Nanobody design against a DUF6968 domain-containing protein

The target was a DUF6968 domain-containing protein from Rhodobacterales.

Target sequence: MGEPFVVRVYQIDGQDVECRFFQPKKDRGDYLCRYEIDLQGKPRIFHGYGVDQVQALLLAMQNAHVDLLVLRDRSRRRVEWFGDENLGLPIADGIQDLAPKNSY

Starting nanobody, numbered sequentially rather than by an antibody scheme: QVKLQESGGGLVQPGESLTLSCAVSVRYFANYKLGWYRQAPGKQREMVASIRGGTSGDYLDSVKGRFTVSRDNTKNTVKLQMNSLKPEDTAIYYCNAYYRGIFGPEDYWGQGTQVTVSS

Structure prediction before any mutation:
Amino acid sequence: MGEPFVVRVYQIDGQDVECRFFQPKKDRGDYLCRYEIDLQGKPRIFHGYGVDQVQALLLAMQNAHVDLLVLRDRSRRRVEWFGDENLGLPIADGIQDLAPKNSY
Amino acid sequence: QVKLQESGGGLVQPGESLTLSCAVSVRYFANYKLGWYRQAPGKQREMVASIRGGTSGDYLDSVKGRFTVSRDNTKNTVKLQMNSLKPEDTAIYYCNAYYRGIFGPEDYWGQGTQVTVSS
């Protein structure tokens, strides 16, 4: 796997956690965007999918946002970006209640 | 509570068409891989079509060119257009929604809808 395309650092309970997005690539008739979140010293690997590179990246970012918000909500973790609960990622329509003040 | 509700099944003659629809009540629908599976009497359940995020789906070889899977992320629905139906397409058709996230896989199934193509 190549180098990450873009990287964001979040704080989970005060510790820096990298969230890495990789360049979207064609895969079996659609596009795949790999993303990783470091948890407990271990990269967790996931994917977003889309009709083109842009959608794959957007949905991978939405997936990462879901993962982080569910981690905050279900595990009562403090998940922050620059000391704020706003995580600065695209938000899926059905979970806006978990992050009502989402901005970029 | 997640619910997948299939509709559109029925009895048709060979060569006719049916459109199956599935309403999916997940909170982040666009992020799920969606699929249609079928099970005929005495056979194992098999994947018929799946769609991850595009307009291009993956298909069972025997249905390629006849079936088309599509999704509507605004209405949280996945559809299976079944054209040129054959008696061997007779089965219970199941809707599936799959998402792999930080807490493991979410893998949801509908109760199925019967499709019968008369011989």
């Amino acid at each position: 796997m190549g180098e990450p395309f873009v990287v964001r650092v979040y704080q989970i309970d005060g510790q820096d956690v990298e969230c890495r997005f990789f360049q979207p690539k064609k895969d079996r008739g659609d596009y795949l965007c790999r993303y990783e979140i470091d948890l407990q010293g271990k990269p967790r690997i996931f994917h977003g999918y889309g009709v083109d590179q842009v959608q794959a990246l957007l949905l991978a970012m939405q997936n990462a946002h879901v993962d982080l918000l569910v981690l905050r909500d279900r595990s009562r973790r403090r998940v922050e970006w620059f000391g704020d609960e706003n995580l600065g990622l695209p938000i899926a329509d059905g979970i806006q209640d978990l992050a009502p003040k989402n901005s970029y | 509570q997640v619910k997948l509700q299939e509709s559109g099944g029925g009895l048709v003659q060979p060569g006719e068409s049916l459109t199956l629809s599935c309403a999916v009540s997940v909170r982040y629908f666009a992020n799920y891989k969606l699929g249609w599976y079928r099970q005929a009497p005495g056979k194992q359940r098999e994947m018929v079509a799946s769609i991850r995020g595009g307009t291009s789906g993956d298909y069972l070889d025997s249905v390629k060119g006849r079936f088309t899977v599509s999704r509507d992320n605004t209405k949280n629905t996945v559809k299976l257009q079944m054209n040129s139906l054959k008696p061997e397409d007779t089965a219970i058709y199941y809707c599936n929604a799959y998402y792999r996230g930080i807490f493991g896989p979410e893998d949801y199934w509908g109760q199925g809808t019967q499709v019968t193509v008369s011989s």

All structures and binding outcomes described here were computed, not measured.

1. For binding to the target, Y28->L in the binder's CDR1 was predicted to be detrimental. Leucine lay against target V66 and I95, as tyrosine had, but binder R27, N31 and Y99 lost hydrogen bonds to the target backbone at G94, L59 and N63, respectively. The larger tyrosine may have helped hold these neighbours in position. The starting design remained the current lead.

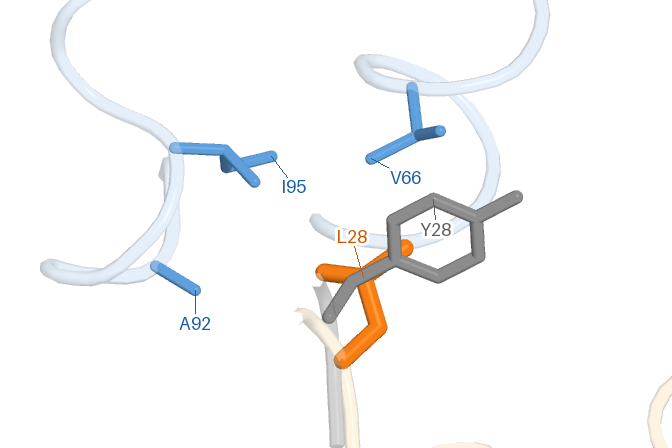
Y28->L is shown with the old side chain in gray, the new one in orange, and target V66, A92 and I95 in blue. Each close-up shows one of several predicted models, with close polar atoms joined by dashes; the description keeps to bonds found in a majority of the models.

2. With F103->L in CDR3, predicted binding went up. Phenylalanine had rested on V70, L71 and R74 of a target helix. Leucine kept V70 and R74 and gave up L71, while the adjacent binder I102 gained contact with target I37. A smaller hydrophobic side chain may have let the loop settle more closely. This design became the current lead.

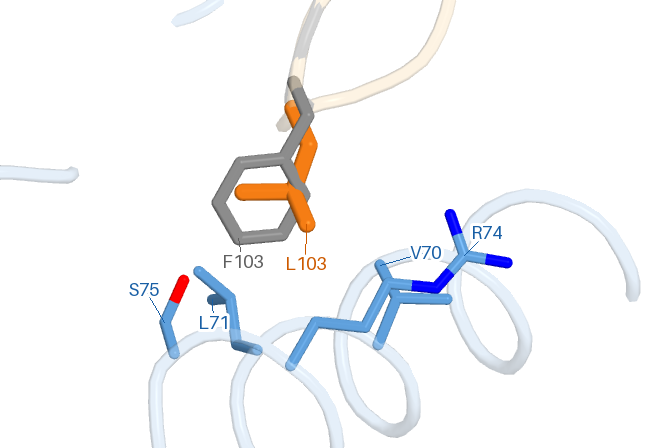
F103->L is shown with target V70, L71, R74 and S75.

3. For G54->A in CDR2, modelled affinity showed no real departure from the current lead. Glycine had only grazed target D30, G50 and V51, and alanine likewise just brushed D30 and V51. Binder T55 and S56 gained hydrogen bonds to target D30 and R28, while binder R52 lost its salt bridges to target D27 and D30. These changes may have offset each other, and the substitution was not kept.

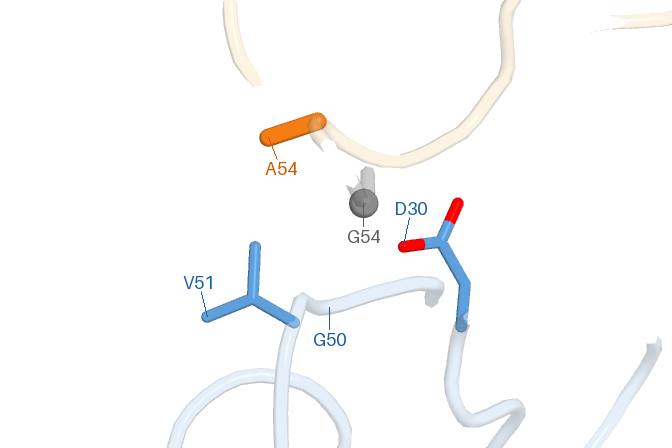
G54->A is shown with target D30, G50 and V51.

4. Carrying G101->A in CDR3, the modelled complex appeared less stable than the current lead. Both residues made only marginal contact with target F46 and D67, and binder N31 lost its hydrogen bond to the backbone of target L59. The local contacts did not explain the decline, though the loop may need the backbone freedom of glycine. G101 stayed.

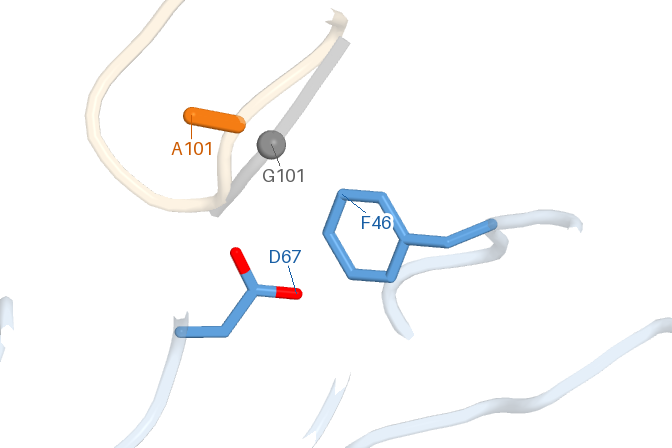
G101->A is shown with target F46 and D67.

5. When Y28->L was introduced into the current lead, which now carried L103, predicted binding was greatly weakened. Leucine again preserved the contacts with target V66 and I95, and again the surrounding CDR1 loosened. Binder R27 lost packing and a backbone hydrogen bond with target G94, and binder N31 lost its bond to target L59. A new contact between binder I102 and target V70 apparently could not compensate, so Y28 stayed.

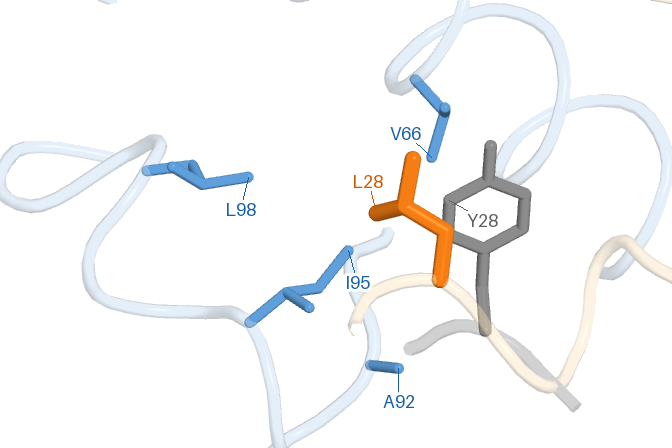
Y28->L is shown with target V66, A92, I95 and L98.

6. R52->I in CDR2 was computed to be detrimental to binding. Arginine had formed salt bridges with target D27 and D30 and a hydrogen bond to the D27 backbone, despite lying near the positive target R28. Isoleucine retained only the packing against target Y49. Binder R27 also let go of target G94, although binder E106 gained a salt bridge with target R74. Losing polar contacts in both CDR1 and CDR2 may have been the cost, and the substitution was dropped.

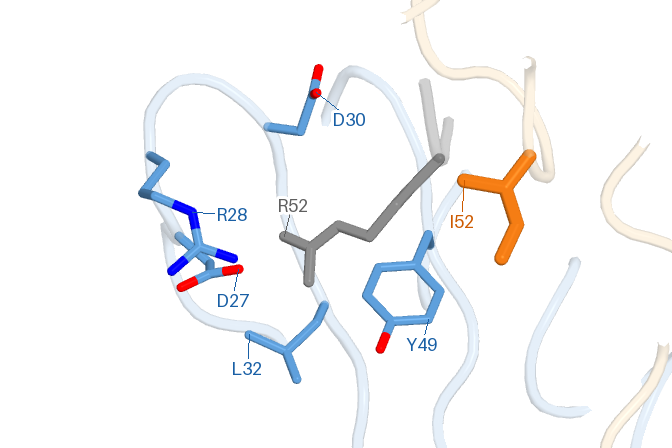
R52->I is shown with target D27, R28, D30, L32 and Y49.

7. With R52->Q, predicted binding went down. Glutamine also kept only the contact with target Y49, while binder G53 lost a backbone hydrogen bond to target D30 and binder S56 left target G29. Neither uncharged replacement matched arginine. Its salt bridges had vanished without penalty in trial 3, however, so its length or its support of CDR2 may have mattered as well as its charge. R52 was retained.

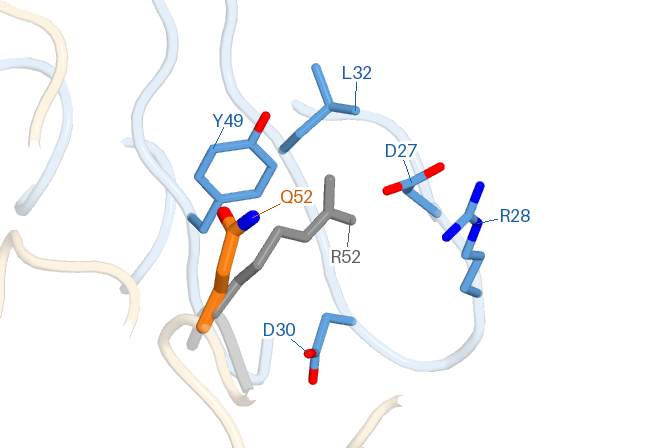
R52->Q is shown with target D27, R28, D30, L32 and Y49.

8. For G104->D in CDR3, computed affinity stayed about level with the current lead. Neither residue made a consistent contact with the target, so the added carboxylate had no partner there. Binder R52 and G53 lost some polar contacts with target D27 and D30 at no evident cost. The substitution was not carried forward.

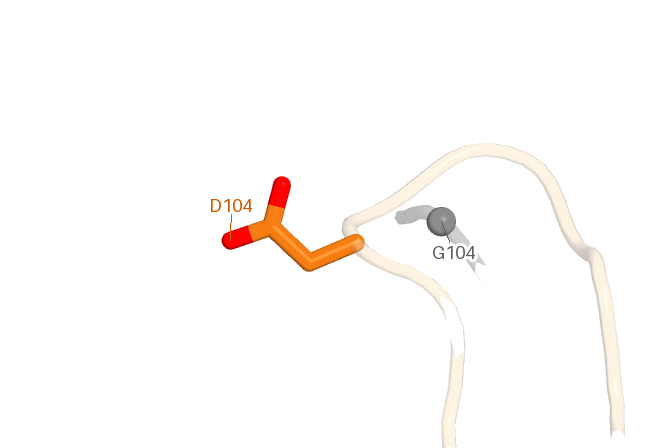
G104->D is shown with no target residue near enough to be drawn.

9. Carrying Y99->P in CDR3, the modelled complex appeared far less stable than the current lead. Tyrosine had lain against target N63 and V66, with hydrogen bonds to D67 and the N63 backbone. The proline variant gave no reliable binding pose, so its contacts could not be read. Proline lacks tyrosine's reach and hydroxyl and restricts the backbone, which may have distorted the loop. Y99 stayed.

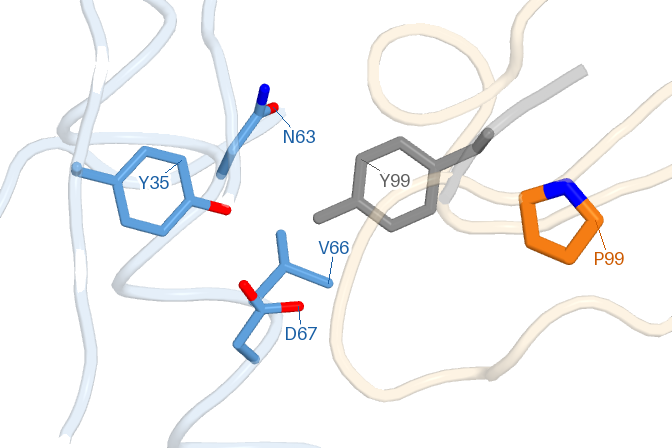
Y99->P is shown with target Y35, N63, V66 and D67.

10. When Y99->W was introduced into the current lead, predicted binding was left essentially unchanged. Tryptophan touched target V66 but lacked tyrosine's hydrogen bonds, and the binder shifted on the target. Binder Y28 gained target V70 and L98, binder N31 gained target V66, and binder R27 lost target G94. The new packing around a large aromatic ring seems to have balanced the lost bonds. The current lead kept tyrosine.

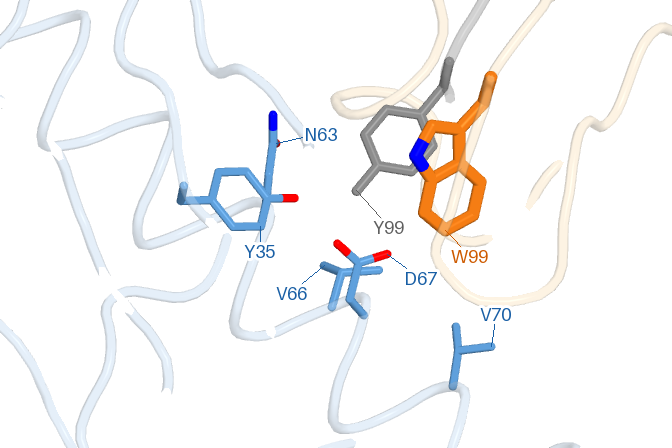
Y99->W is shown with target Y35, N63, V66, D67 and V70.

11. For binding to the target, L103->D was predicted to be detrimental. Aspartate still touched target V70 and added a hydrogen bond to S75, but lost leucine's packing against R74. A salt bridge to that target arginine did appear, but from binder E106. Binder N31 and R52 also lost bonds to target L59 and D27. Despite the nearby positive charge, this patch seemed to prefer a hydrophobic partner, and L103 stayed.

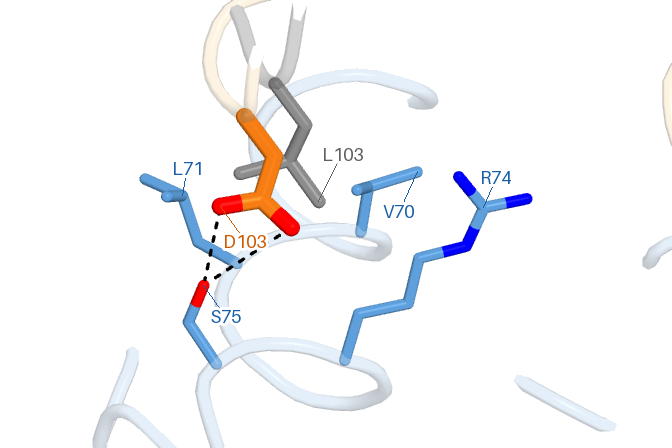
L103->D is shown with target V70, L71, R74 and S75.

12. With G54->F in CDR2, predicted binding went up. Where glycine had hardly reached the target, phenylalanine covered G50, V51, Q55 and L59, and its backbone formed a hydrogen bond to D30. Binder T55 added hydrogen bonds to target G29 and D30, though binder R27, N31 and R52 gave up some contacts. The ring probably filled a space that alanine had been too small to reach across. This design became the current lead.

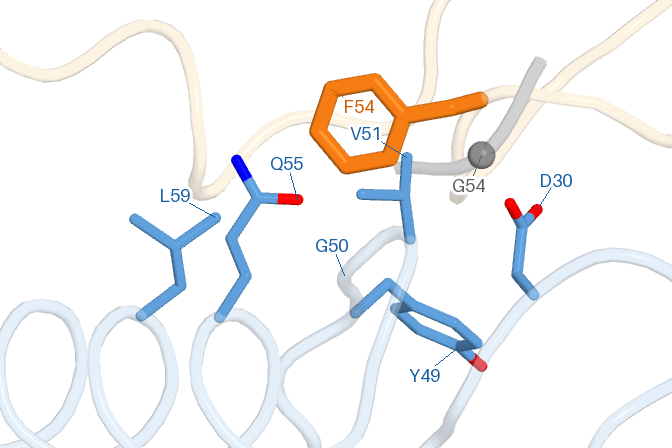
G54->F is shown with target D30, Y49, G50, V51, Q55 and L59.

13. For A30->R in the binder's CDR1, modelled affinity declined from the current lead. Alanine had only skimmed target L59 and N63, whereas arginine leaned on L59, and binder R100 gained a hydrogen bond to the backbone of target I45. These gains did not explain the decline, although placing a charge against a leucine may have been unfavourable. The substitution was dropped.

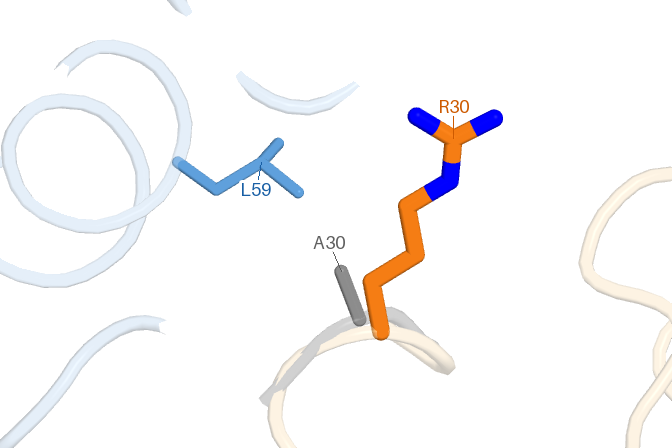
A30->R is shown with target L59.

14. Carrying Y28->F, the computed complex appeared less stable than the current lead. Phenylalanine kept tyrosine's contact with target V66 but lost I95. Since only the hydroxyl had been removed, that group probably helped to seat the ring, and hydrophobic bulk alone seemed insufficient. Y28 was retained.

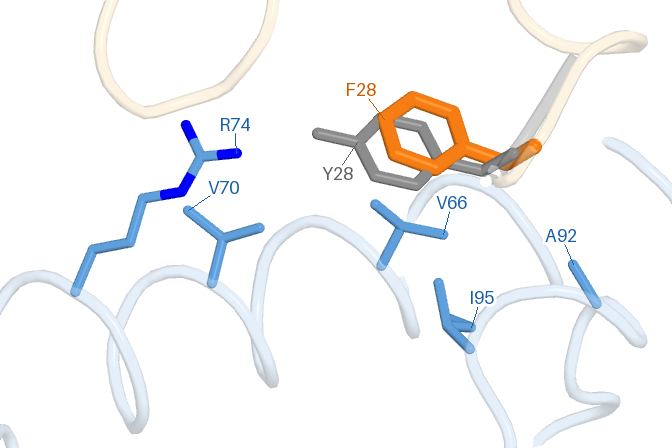
Y28->F is shown with target V66, V70, R74, A92 and I95.

15. When R27->Y was introduced into CDR1 of the current lead, predicted binding was weakened. Arginine had made a salt bridge with target D97 and a hydrogen bond to the G94 backbone. Tyrosine exchanged these for packing against target I95 and L98, and binder I102 gained target V70. The added nonpolar contact was apparently worth less than the charge pairing and hydrogen bond, and R27 stayed.

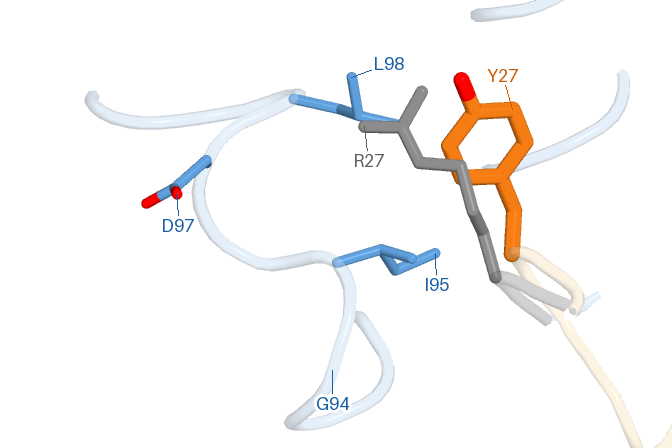
R27->Y is shown with target G94, I95, D97 and L98.

16. F54->H was computed to be detrimental to binding. Histidine preserved the backbone hydrogen bond to target D30 and the contact with V51, but lost G50, Q55 and L59. Binder G57 also lost its backbone hydrogen bond to target R28. The smaller, more polar ring probably covered this largely nonpolar patch less well, and F54 was retained.

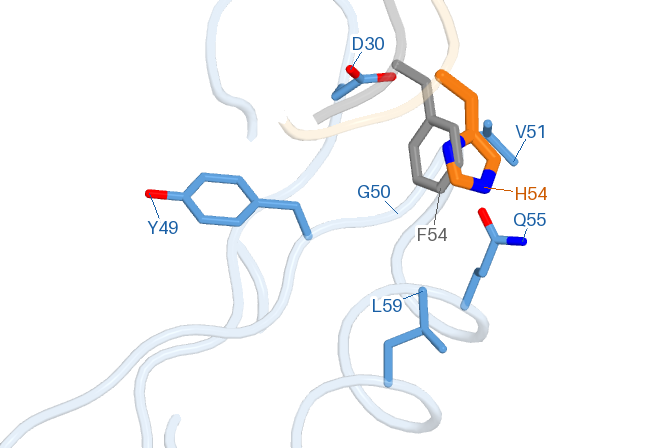
F54->H is shown with target D30, Y49, G50, V51, Q55 and L59.

17. With R100->D in CDR3, predicted binding went up. Arginine had made only glancing contact with target F46, whereas aspartate formed a salt bridge with R44 on a target strand. Binder Y28 also gained packing against target V70, as did binder Y99 against target F46. Reversing the charge probably turned a little-used position into a complement to the target arginine. This design became the current lead.

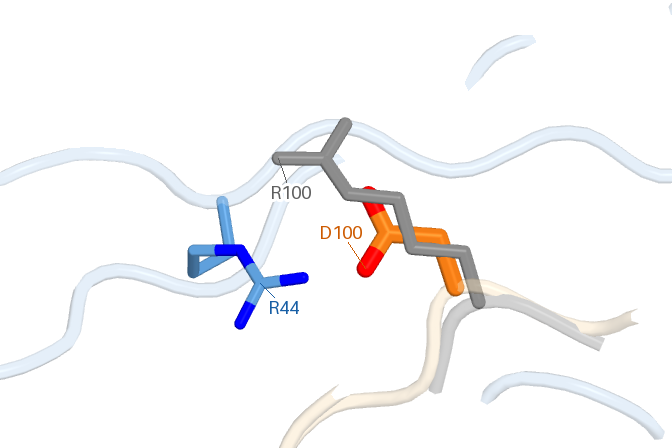
R100->D is shown with target R44.

The best design overall combined F103->L, G54->F and R100->D. It was predicted to bind far better than the starting nanobody, and its interface was modelled with confidence.

Final sequence: QVKLQESGGGLVQPGESLTLSCAVSVRYFANYKLGWYRQAPGKQREMVASIRGFTSGDYLDSVKGRFTVSRDNTKNTVKLQMNSLKPEDTAIYYCNAYYDGILGPEDYWGQGTQVTVSS

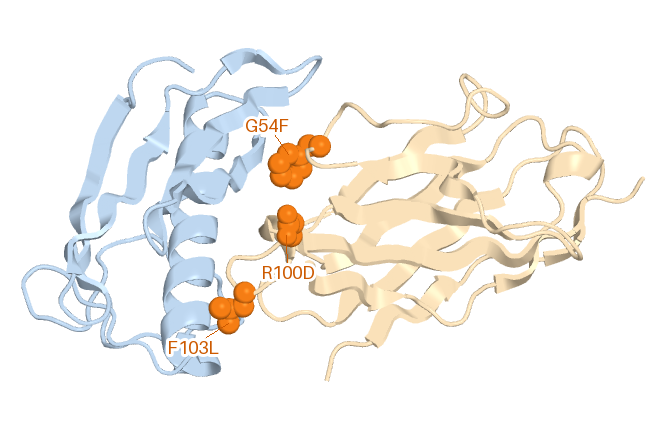
The whole final complex is shown with the target in pale blue, the binder in pale orange, and the side chains that differ from the start as orange spheres.

The predictions favoured an interface shared across all three CDRs. In CDR1, they favoured arginine at 27, paired with target D97, and tyrosine at 28. In the final model that tyrosine lay on target V66, V70 and I95 and formed a hydrogen bond to R74, which may help explain why phenylalanine fell short. In CDR2, they favoured a large hydrophobic ring at 54, spanning target Y49, G50, V51, Q55 and L59, while binder residues 55 to 58 made polar contacts with target R28, G29 and D30. Arginine was preferred at 52 when tested, although it ended up touching only target Y49.

In CDR3, the predictions favoured an aromatic residue at 99, an acid at 100 facing target R44, glycine at 101, and leucine at 103 against target V70 and R74. Binder I102, never varied, lay among target I37, L39, F46, D67 and L71. The substitutions predicted to be most worth avoiding were proline at binder position 99 and leucine at 28. The predictions also disfavoured uncharged replacements at 27 and 52, arginine at 30, alanine at 101, and polar replacements for F54 and L103.